Nanobody variants against a DUF302 protein

Our target is a bacterial DUF302 domain-containing protein. The site we are looking at is mostly helical and lies toward the end of its chain, where small and hydrophobic residues sit among charged ones.

Here is the target: MIDVPSPFSVPDTMARLESILKEKGLTIFARVDHSGEAEKAGLQIRPTQLLIFGSPKGGTPLMVATPSVAIDLPLKALVWEDERGKVRISYNAPEYLQQRHSFPFDFLKNIAGAGTLIQKAVE

And here is the starting nanobody: QLQLVESGGGLVQAGGSLRLSCTASGSTVLMGWFRQGPGKEREFVASILIIGGRTLYVDSVKGRFTISRDNAKNTLYLQMNSLKSEDTAVYYCAAQDDKDPDSELHWGKGTRVTVSS

Predicted structure:
């Protein structure tokens, strides 16, 4: 898992990341507001949101080669605040996904670009 | 178009060391080394993510090979130590183009490494 610090709030970090992903032509498949859903259930956690994003062009060849990888696609970025109030973006490392599913190494390129876009969201 | 130029191959005795280099003509997201031994399919050796510098190695080279990058020179390195005869192969540099991340990997022409017993 890779952690990238953000100088912005969780909502602002989410908005910045979504904007950058859309600008690069990626699809936002879902947002999961964990802290908002907890509040509806009468529970509290620090701000925690998940962004689910990707591209069929990148993901489909990977799933054809190694169907089990589909449990981890589309890609996900978790935006959350720690106990010290510091915000970060966490996502699955490409090498972790490769090791988990043993997909051909040639397909690392299909998921490697997310880290560059995530870094841009916090700059 | 992104171009990759490898160098540093040669003949070396078992237990010896070599350092391969690969210079990229443009910005990359992922770079790595593959190799193809005599009568074998091409296999992954090591990779590095340009942002963050995270590395991945095939098990057979862990602890013996080190992948690294000089960002200022746009150059990828593979330090190969404790070489074995089974490391004999043509080594290929590969990269994902930052300007066209949906394209196939770009490949160098390869550099030959021969490990003598």
């Amino acid at each position: 898992m890779i952690d990238v610090p953000s100088p912005f709030s969780v909502p602002d970090t989410m908005a910045r990341l979504e904007s950058i992903l859309k600008e690069k032509g990626l699809t936002i498949f879902a947002r999961v507001d964990h802290s908002g859903e907890a509040e509806k259930a009468g529970l509290q956690i620090r701000p925690t949101q998940l962004l689910i994003f990707g591209s069929p062009k990148g993901g489909t060849p990977l799933m054809v080669a190694t169907p089990s990888v589909a449990i981890d696609l589309p890609l996900k970025a978790l935006v959350w605040e720690d106990e010290r109030g510091k915000v970060r973006i966490s996502y699955n490392a490409p090498e972790y996904l490769q090791q988990r599913h043993s997909f051909p190494f040639d397909f690392l390129k299909n998921i490697a670009g997310a880290g560059t876009l995530i870094q841009k969201a916090v700059e | 178009q992104l171009q990759l130029v490898e160098s540093g191959g040669g003949l070396v005795q078992a237990g010896g060391s070599l350092r391969l280099s690969c210079t990229a003509s443009g910005s990359t997201v992922l770079m790595g080394w593959f190799r193809q031994g005599p009568g074998k399919e091409r296999e992954f050796v090591a990779s590095i993510l340009i942002i963050g510098g995270r590395t991945l190695y095939v098990d057979s080279v862990k602890g013996r090979f080190t992948i690294s990058r000089d960002n200022a020179k746009n150059t990828l390195y593979l330090q190969m130590n404790s070489l074995k005869s089974e490391d004999t192969a043509v080594y290929y540099c590969a990269a994902q183009d930052d300007k066209d991340p949906d394209s196939e990997l770009h490949w160098g022409k390869g550099t030959r490494v021969t490990v003598s017993s």

Numbering runs sequentially along each chain, with no antibody scheme. Nothing here is measured; both structures and outcomes are computed predictions. Each trial makes a substitution in the working design, meaning the best nanobody so far.

We begin with Ser103Thr, in the nanobody's third binding loop, where serine just grazes target Lys109. Against the working design, it is predicted to leave binding about unchanged. Threonine grazes the same lysine, so its extra methyl probably has little to do. We keep serine.

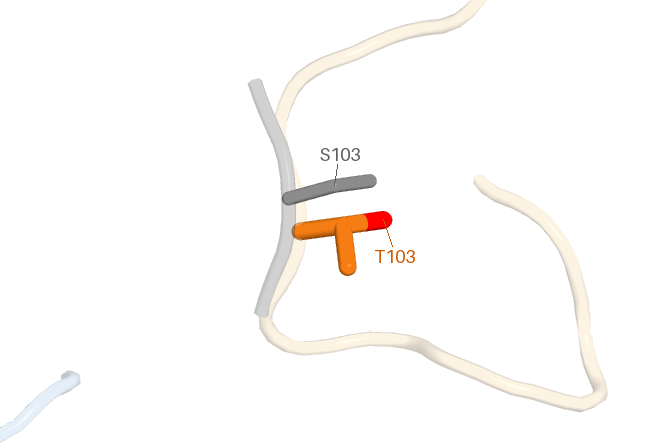
Ser103Thr, with no target residue near enough to draw; close-ups show the old side chain in gray, the new in orange and target residues in blue. In every panel, a dashed line is a polar contact in that particular model; a bond that most other predictions lack is treated as absent in the text.

Arg54Ser replaces a second-loop arginine that lies against target Ile2 and forms a salt bridge with Glu95. In simulations of the complex, this variant is predicted to bind less favorably than the working design. No reliable pose emerges, but serine lacks both the reach and the charge for that bridge, a plausible cost. Arginine stays.

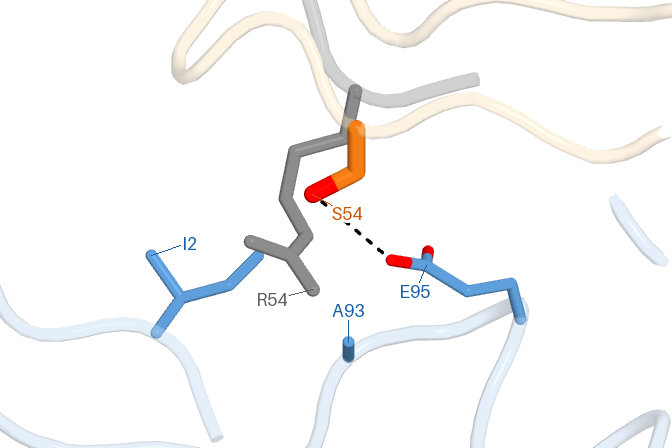
Arg54Ser, with target Ile2, Ala93 and Glu95.

Back in the third loop, Asp102 only brushes target Lys57. Introduce Asp102Phe and what you get is an improvement in predicted binding. The ring settles against target Leu26, Asn110, Gly113 and Leu117. Elsewhere, binder Pro101 meets target Gly113, binder Arg54 reaches target Ala93, and binder Glu104 pairs with target Lys109. The ring likely covers a hydrophobic patch that a carboxylate cannot use. We carry Phe102 forward.

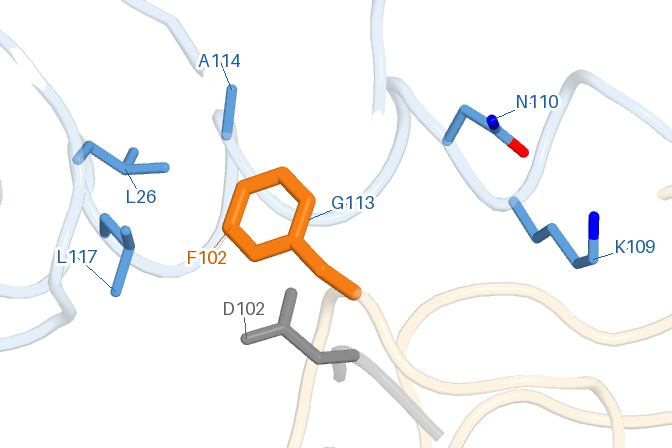
Asp102Phe, the old binder laid onto the new pose, with target Leu26, Asn110, Gly113 and Leu117.

Glu104Asp shortens the acid in that salt bridge to target Lys109. By the model's reckoning, the variant is expected to be about as good a binder as the working design. Aspartate keeps the bridge and rests against the lysine, suggesting that either length can deliver the charge. We stay with glutamate.

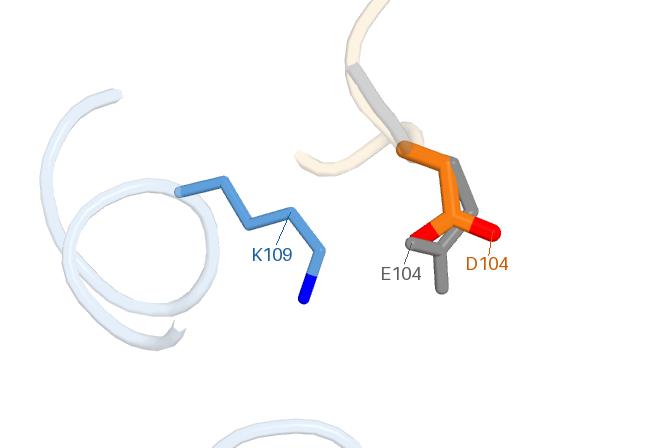
Glu104Asp, with target Lys109.

At the base of the third loop, Gln96 lies against target Lys109 and hydrogen bonds to its backbone. Gln96Asp versus the working design: far weaker, in prediction. There is no trustworthy pose to inspect, but aspartate is shorter and lacks the amide's hydrogen bond donor, so it probably cannot keep that bond. Glutamine remains.

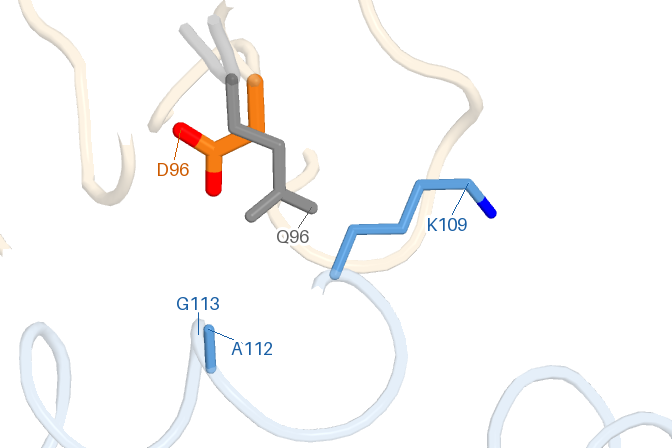
Gln96Asp, with target Lys109, Ala112 and Gly113.

Ser103Gly removes the side chain from the loop position that grazes target Lys109. Against the working design, it is predicted to make a better binder. Glycine still hardly meets the lysine, and binder Arg54 loses target Ala93, so the contacts don't explain the gain. Perhaps glycine permits a backbone shape that suits neighboring Phe102. Gly103 joins the working design.

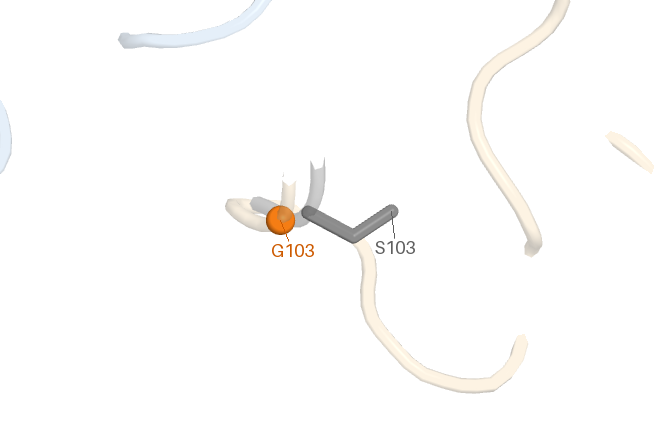
Ser103Gly, with no target residue close enough to show.

Phe102Val puts a small branched side chain where the ring covers target Leu26, Gly113, Ala114 and Leu117. In simulations, the variant's computed binding is far less favorable than the working design's. Valine only skims target Leu26 and Ser55, while binder Leu49 and Leu56 lose target Ala112 and Leu108, respectively. Being hydrophobic is apparently not enough without the reach, and we keep the ring.

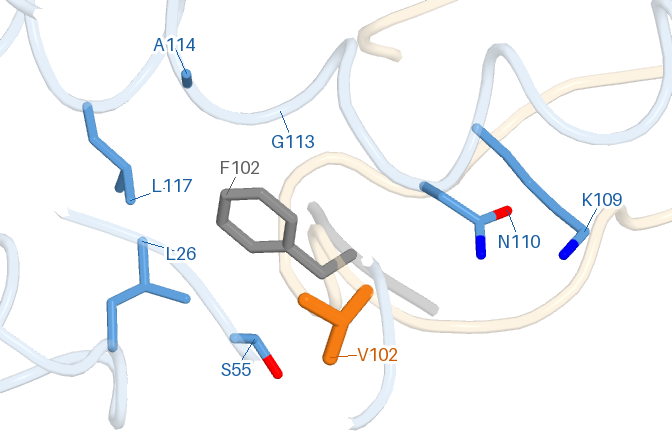
Phe102Val, with target residues including Leu26, Ser55, Gly113 and Leu117.

Take the same ring on the same patch, introduce Phe102Pro, and you get a large decline in predicted binding. The model cannot place this variant with confidence. Proline offers much less surface and also constrains the backbone, and either could matter. Phenylalanine stays.

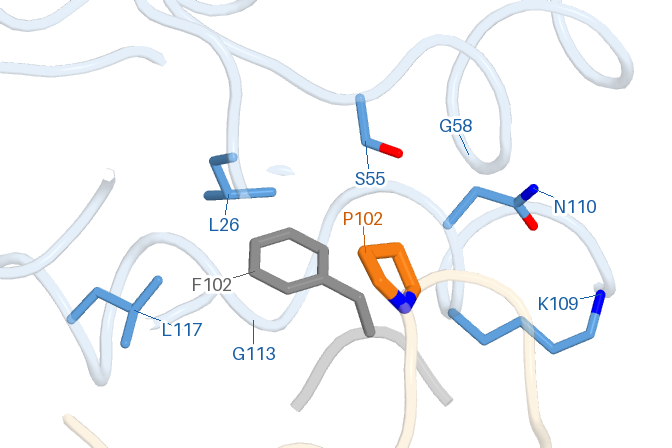
Phe102Pro, with target residues including Leu26, Asn110, Gly113 and Leu117.

Now to the first loop, where Leu30Phe enlarges a residue touching target Leu108 and Ala112. By the model's reckoning, this is expected to be a weaker binder than the working design. The ring keeps both contacts and adds target Lys109, and binder Arg54 regains target Ala93, but binder Leu49 loses target Ala112. The bulk may disturb the packing next door, so we retain leucine.

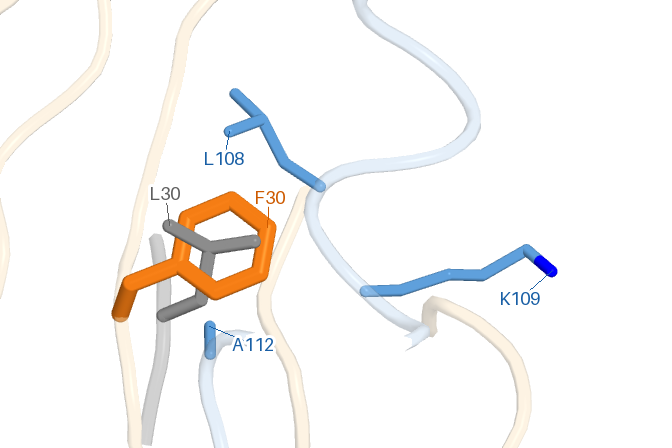
Leu30Phe, with target Leu108, Lys109 and Ala112.

In the current pose, binder Glu104 makes only glancing contact with target Lys109. Glu104Trp versus the working design: predicted to be far weaker. Tryptophan does lie against the lysine, so contacts alone don't account for this. Since aspartate is tolerated, the lost negative charge or the added bulk may be responsible. Glutamate stays.

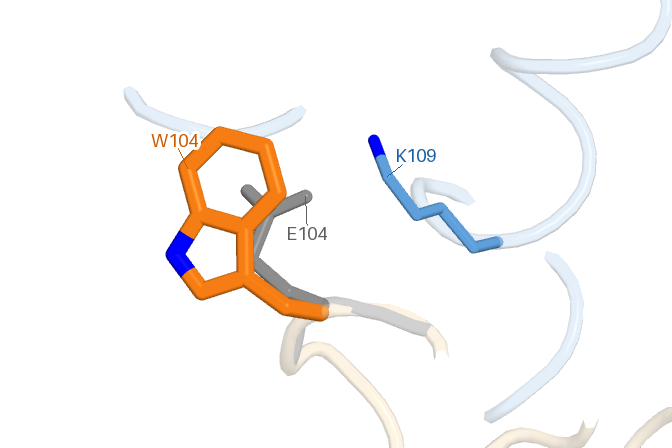
Glu104Trp, with target Lys109.

Gln96Phe puts a ring in place of the amide that bonds to the backbone of target Lys109. Against the working design, it is predicted to leave a much poorer binder. The pose is uncertain, but phenylalanine's side chain cannot make that hydrogen bond, which may be the problem. We keep glutamine.

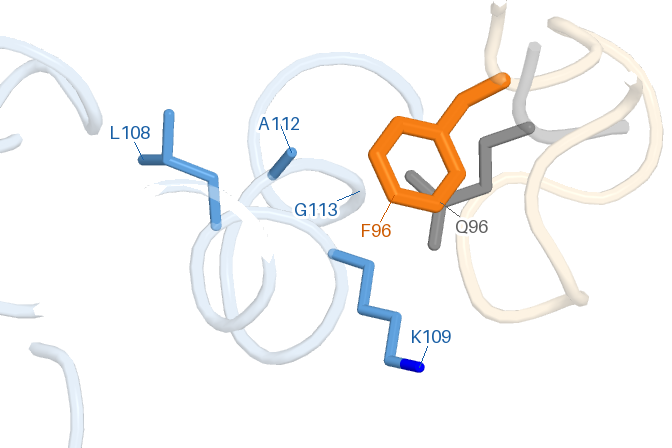
Gln96Phe, with target Leu108, Lys109, Ala112 and Gly113.

Pro101Lys changes a third-loop proline that sits on target Gly113, their backbones joined by a hydrogen bond. In simulations, the variant is predicted to bind less favorably than the working design. Lysine touches target Leu117 instead, while binder Val29 and Ile51 pick up target Thr116 and Gly115, respectively. These additions seem not to repay the lost fit at Gly113, and proline remains.

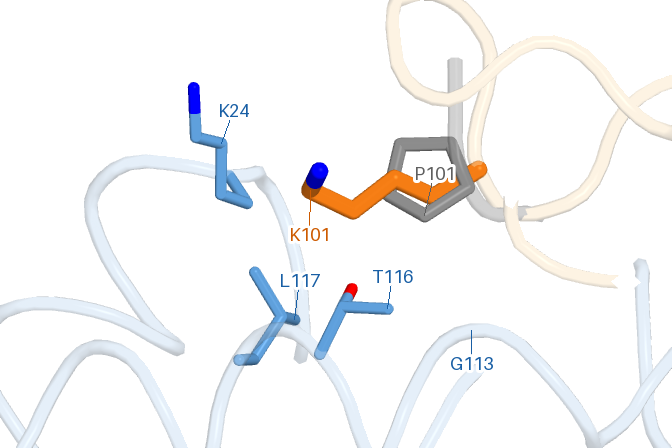
Pro101Lys, with target Lys24, Gly113, Thr116 and Leu117.

Return to binder Gln96 and its bond to the backbone of target Lys109. Introduce Gln96Trp and predicted binding falls steeply. Again we have no dependable pose. With a short acid and both aromatics faring badly, the likely requirement is glutamine's combination of slim shape, length and hydrogen bonding, so it stays.

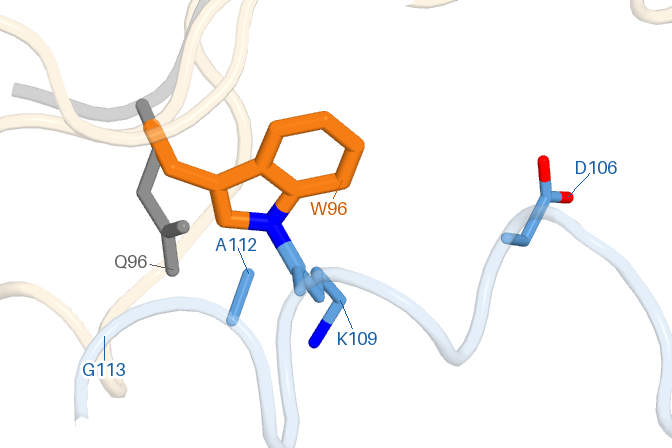
Gln96Trp, with target Asp106, Lys109, Ala112 and Gly113.

Phe102Thr offers a small polar residue in place of the ring on target Leu26, Gly113, Ala114 and Leu117. By the model's reckoning, it is expected to bind far more weakly than the working design. Like valine, threonine scarcely reaches target Leu26 and Ser55, and binder Leu49 loses target Ala112. Their shared result points to size and shape more than polarity. We hold on to Phe102.

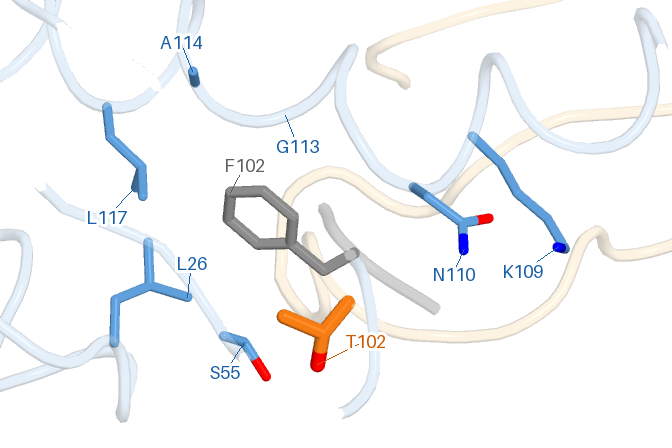
Phe102Thr, with target residues including Leu26, Ser55, Gly113 and Leu117.

Just past the second loop, Leu56 nestles among target Glu95, Gln98, Gln99, Phe105 and Leu108. Leu56Tyr versus the working design: far weaker, as computed. Tyrosine loses both glutamines, binder Leu30 comes off target Ala112, and binder Arg54 loses a hydrogen bond to the backbone of target Met1. The ring probably fits poorly and shifts the surrounding interface. Leucine stays.

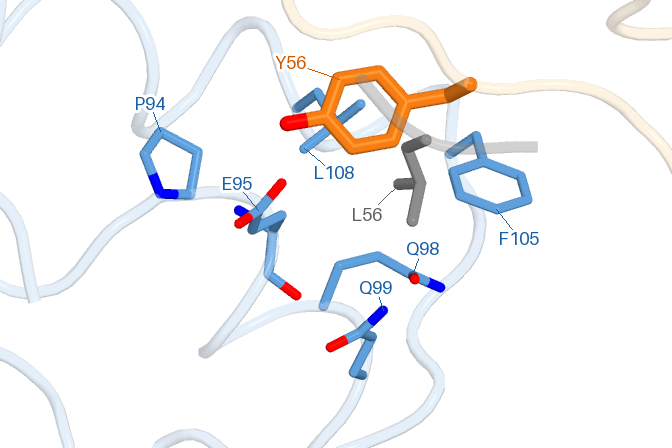
Leu56Tyr, with target Pro94, Glu95, Gln98, Gln99, Phe105 and Leu108.

Leu105Tyr changes a residue near the end of the binder's third loop that touches target Lys109. Against the working design, it is predicted to give a better binder. Tyrosine lies against target Asp106 and Lys109 and hydrogen bonds to the backbone of both. The likely advantage is a ring that packs while holding a hydroxyl within reach of the main chain. We carry Tyr105 forward.

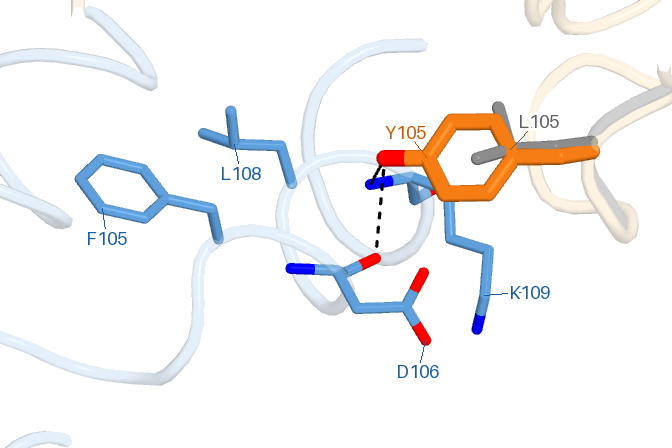
Binder Leu105Tyr, with target Phe105, Asp106, Leu108 and Lys109.

Tyr105His swaps that tyrosine, bonded to target Asp106 and Lys109, for a smaller polar ring. In simulations, the variant's predicted binding is less favorable than the working design's. Histidine touches Lys109 but makes neither backbone bond, presumably because it falls short. Tyrosine remains.

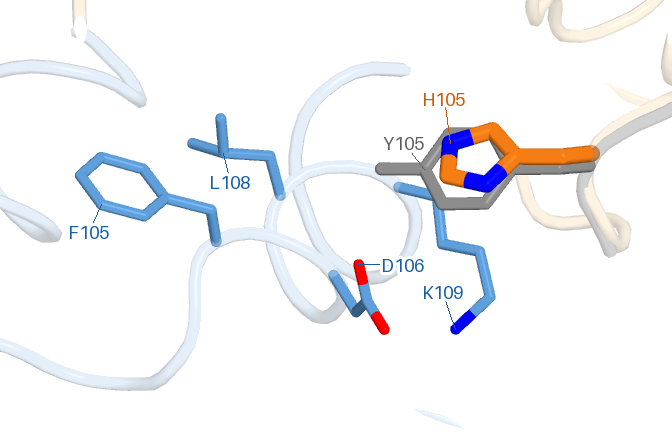
Binder Tyr105His, with target Phe105, Asp106, Leu108 and Lys109.

In the first loop, Val29 rests on target Ala112. Introduce Val29Leu and what you get is a decline in predicted binding. Leucine adds target Gly113, to which binder Pro101 gains a backbone hydrogen bond, and binder Arg54 reaches target Ala93. But binder Leu49 loses target Ala112, as it does with Leu30Phe, which suggests crowding around that alanine. We keep valine.

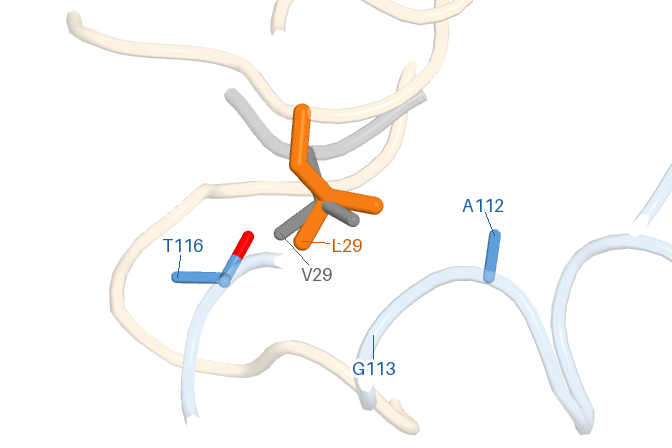
Val29Leu, with target Ala112, Gly113 and Thr116.

The best design in the series, then, is Asp102Phe/Ser103Gly/Leu105Tyr. It is predicted to bind far better than the start, with moderate confidence in the modelled interface.

Here is its sequence: QLQLVESGGGLVQAGGSLRLSCTASGSTVLMGWFRQGPGKEREFVASILIIGGRTLYVDSVKGRFTISRDNAKNTLYLQMNSLKSEDTAVYYCAAQDDKDPFGEYHWGKGTRVTVSS

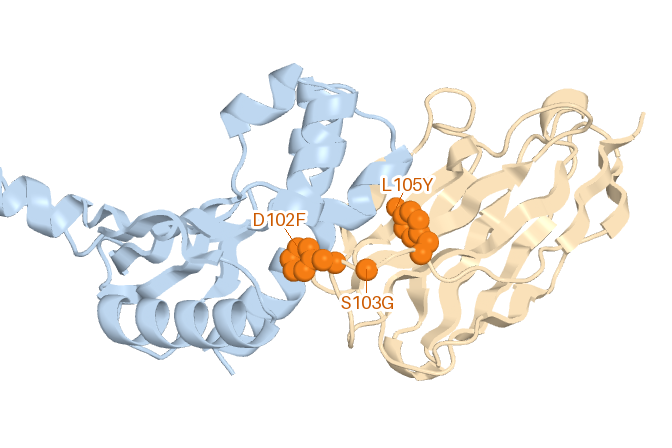
The final complex, target in pale blue and binder in pale orange, with the side chains changed by Asp102Phe/Ser103Gly/Leu105Tyr as orange spheres.

So what does this target want? In the binder's third loop, the predictions favor phenylalanine at 102 to cover the patch around target Leu26 and Leu117, and Gln96 and Tyr105 to hydrogen bond with the target backbone around Lys109. Alongside these they favor proline at 101, glycine at 103 and an acid of either length at 104. Elsewhere, they favor keeping binder Arg54 opposite target Glu95, with aliphatic side chains at binder Val29, Leu30 and Leu56.

They argue against small residues at binder position 102, an acid or aromatic at 96, tryptophan at 104, and extra bulk at 29, 30 or especially 56. A larger side chain can touch more of this target and still lower predicted binding, so watch what its neighbors give up.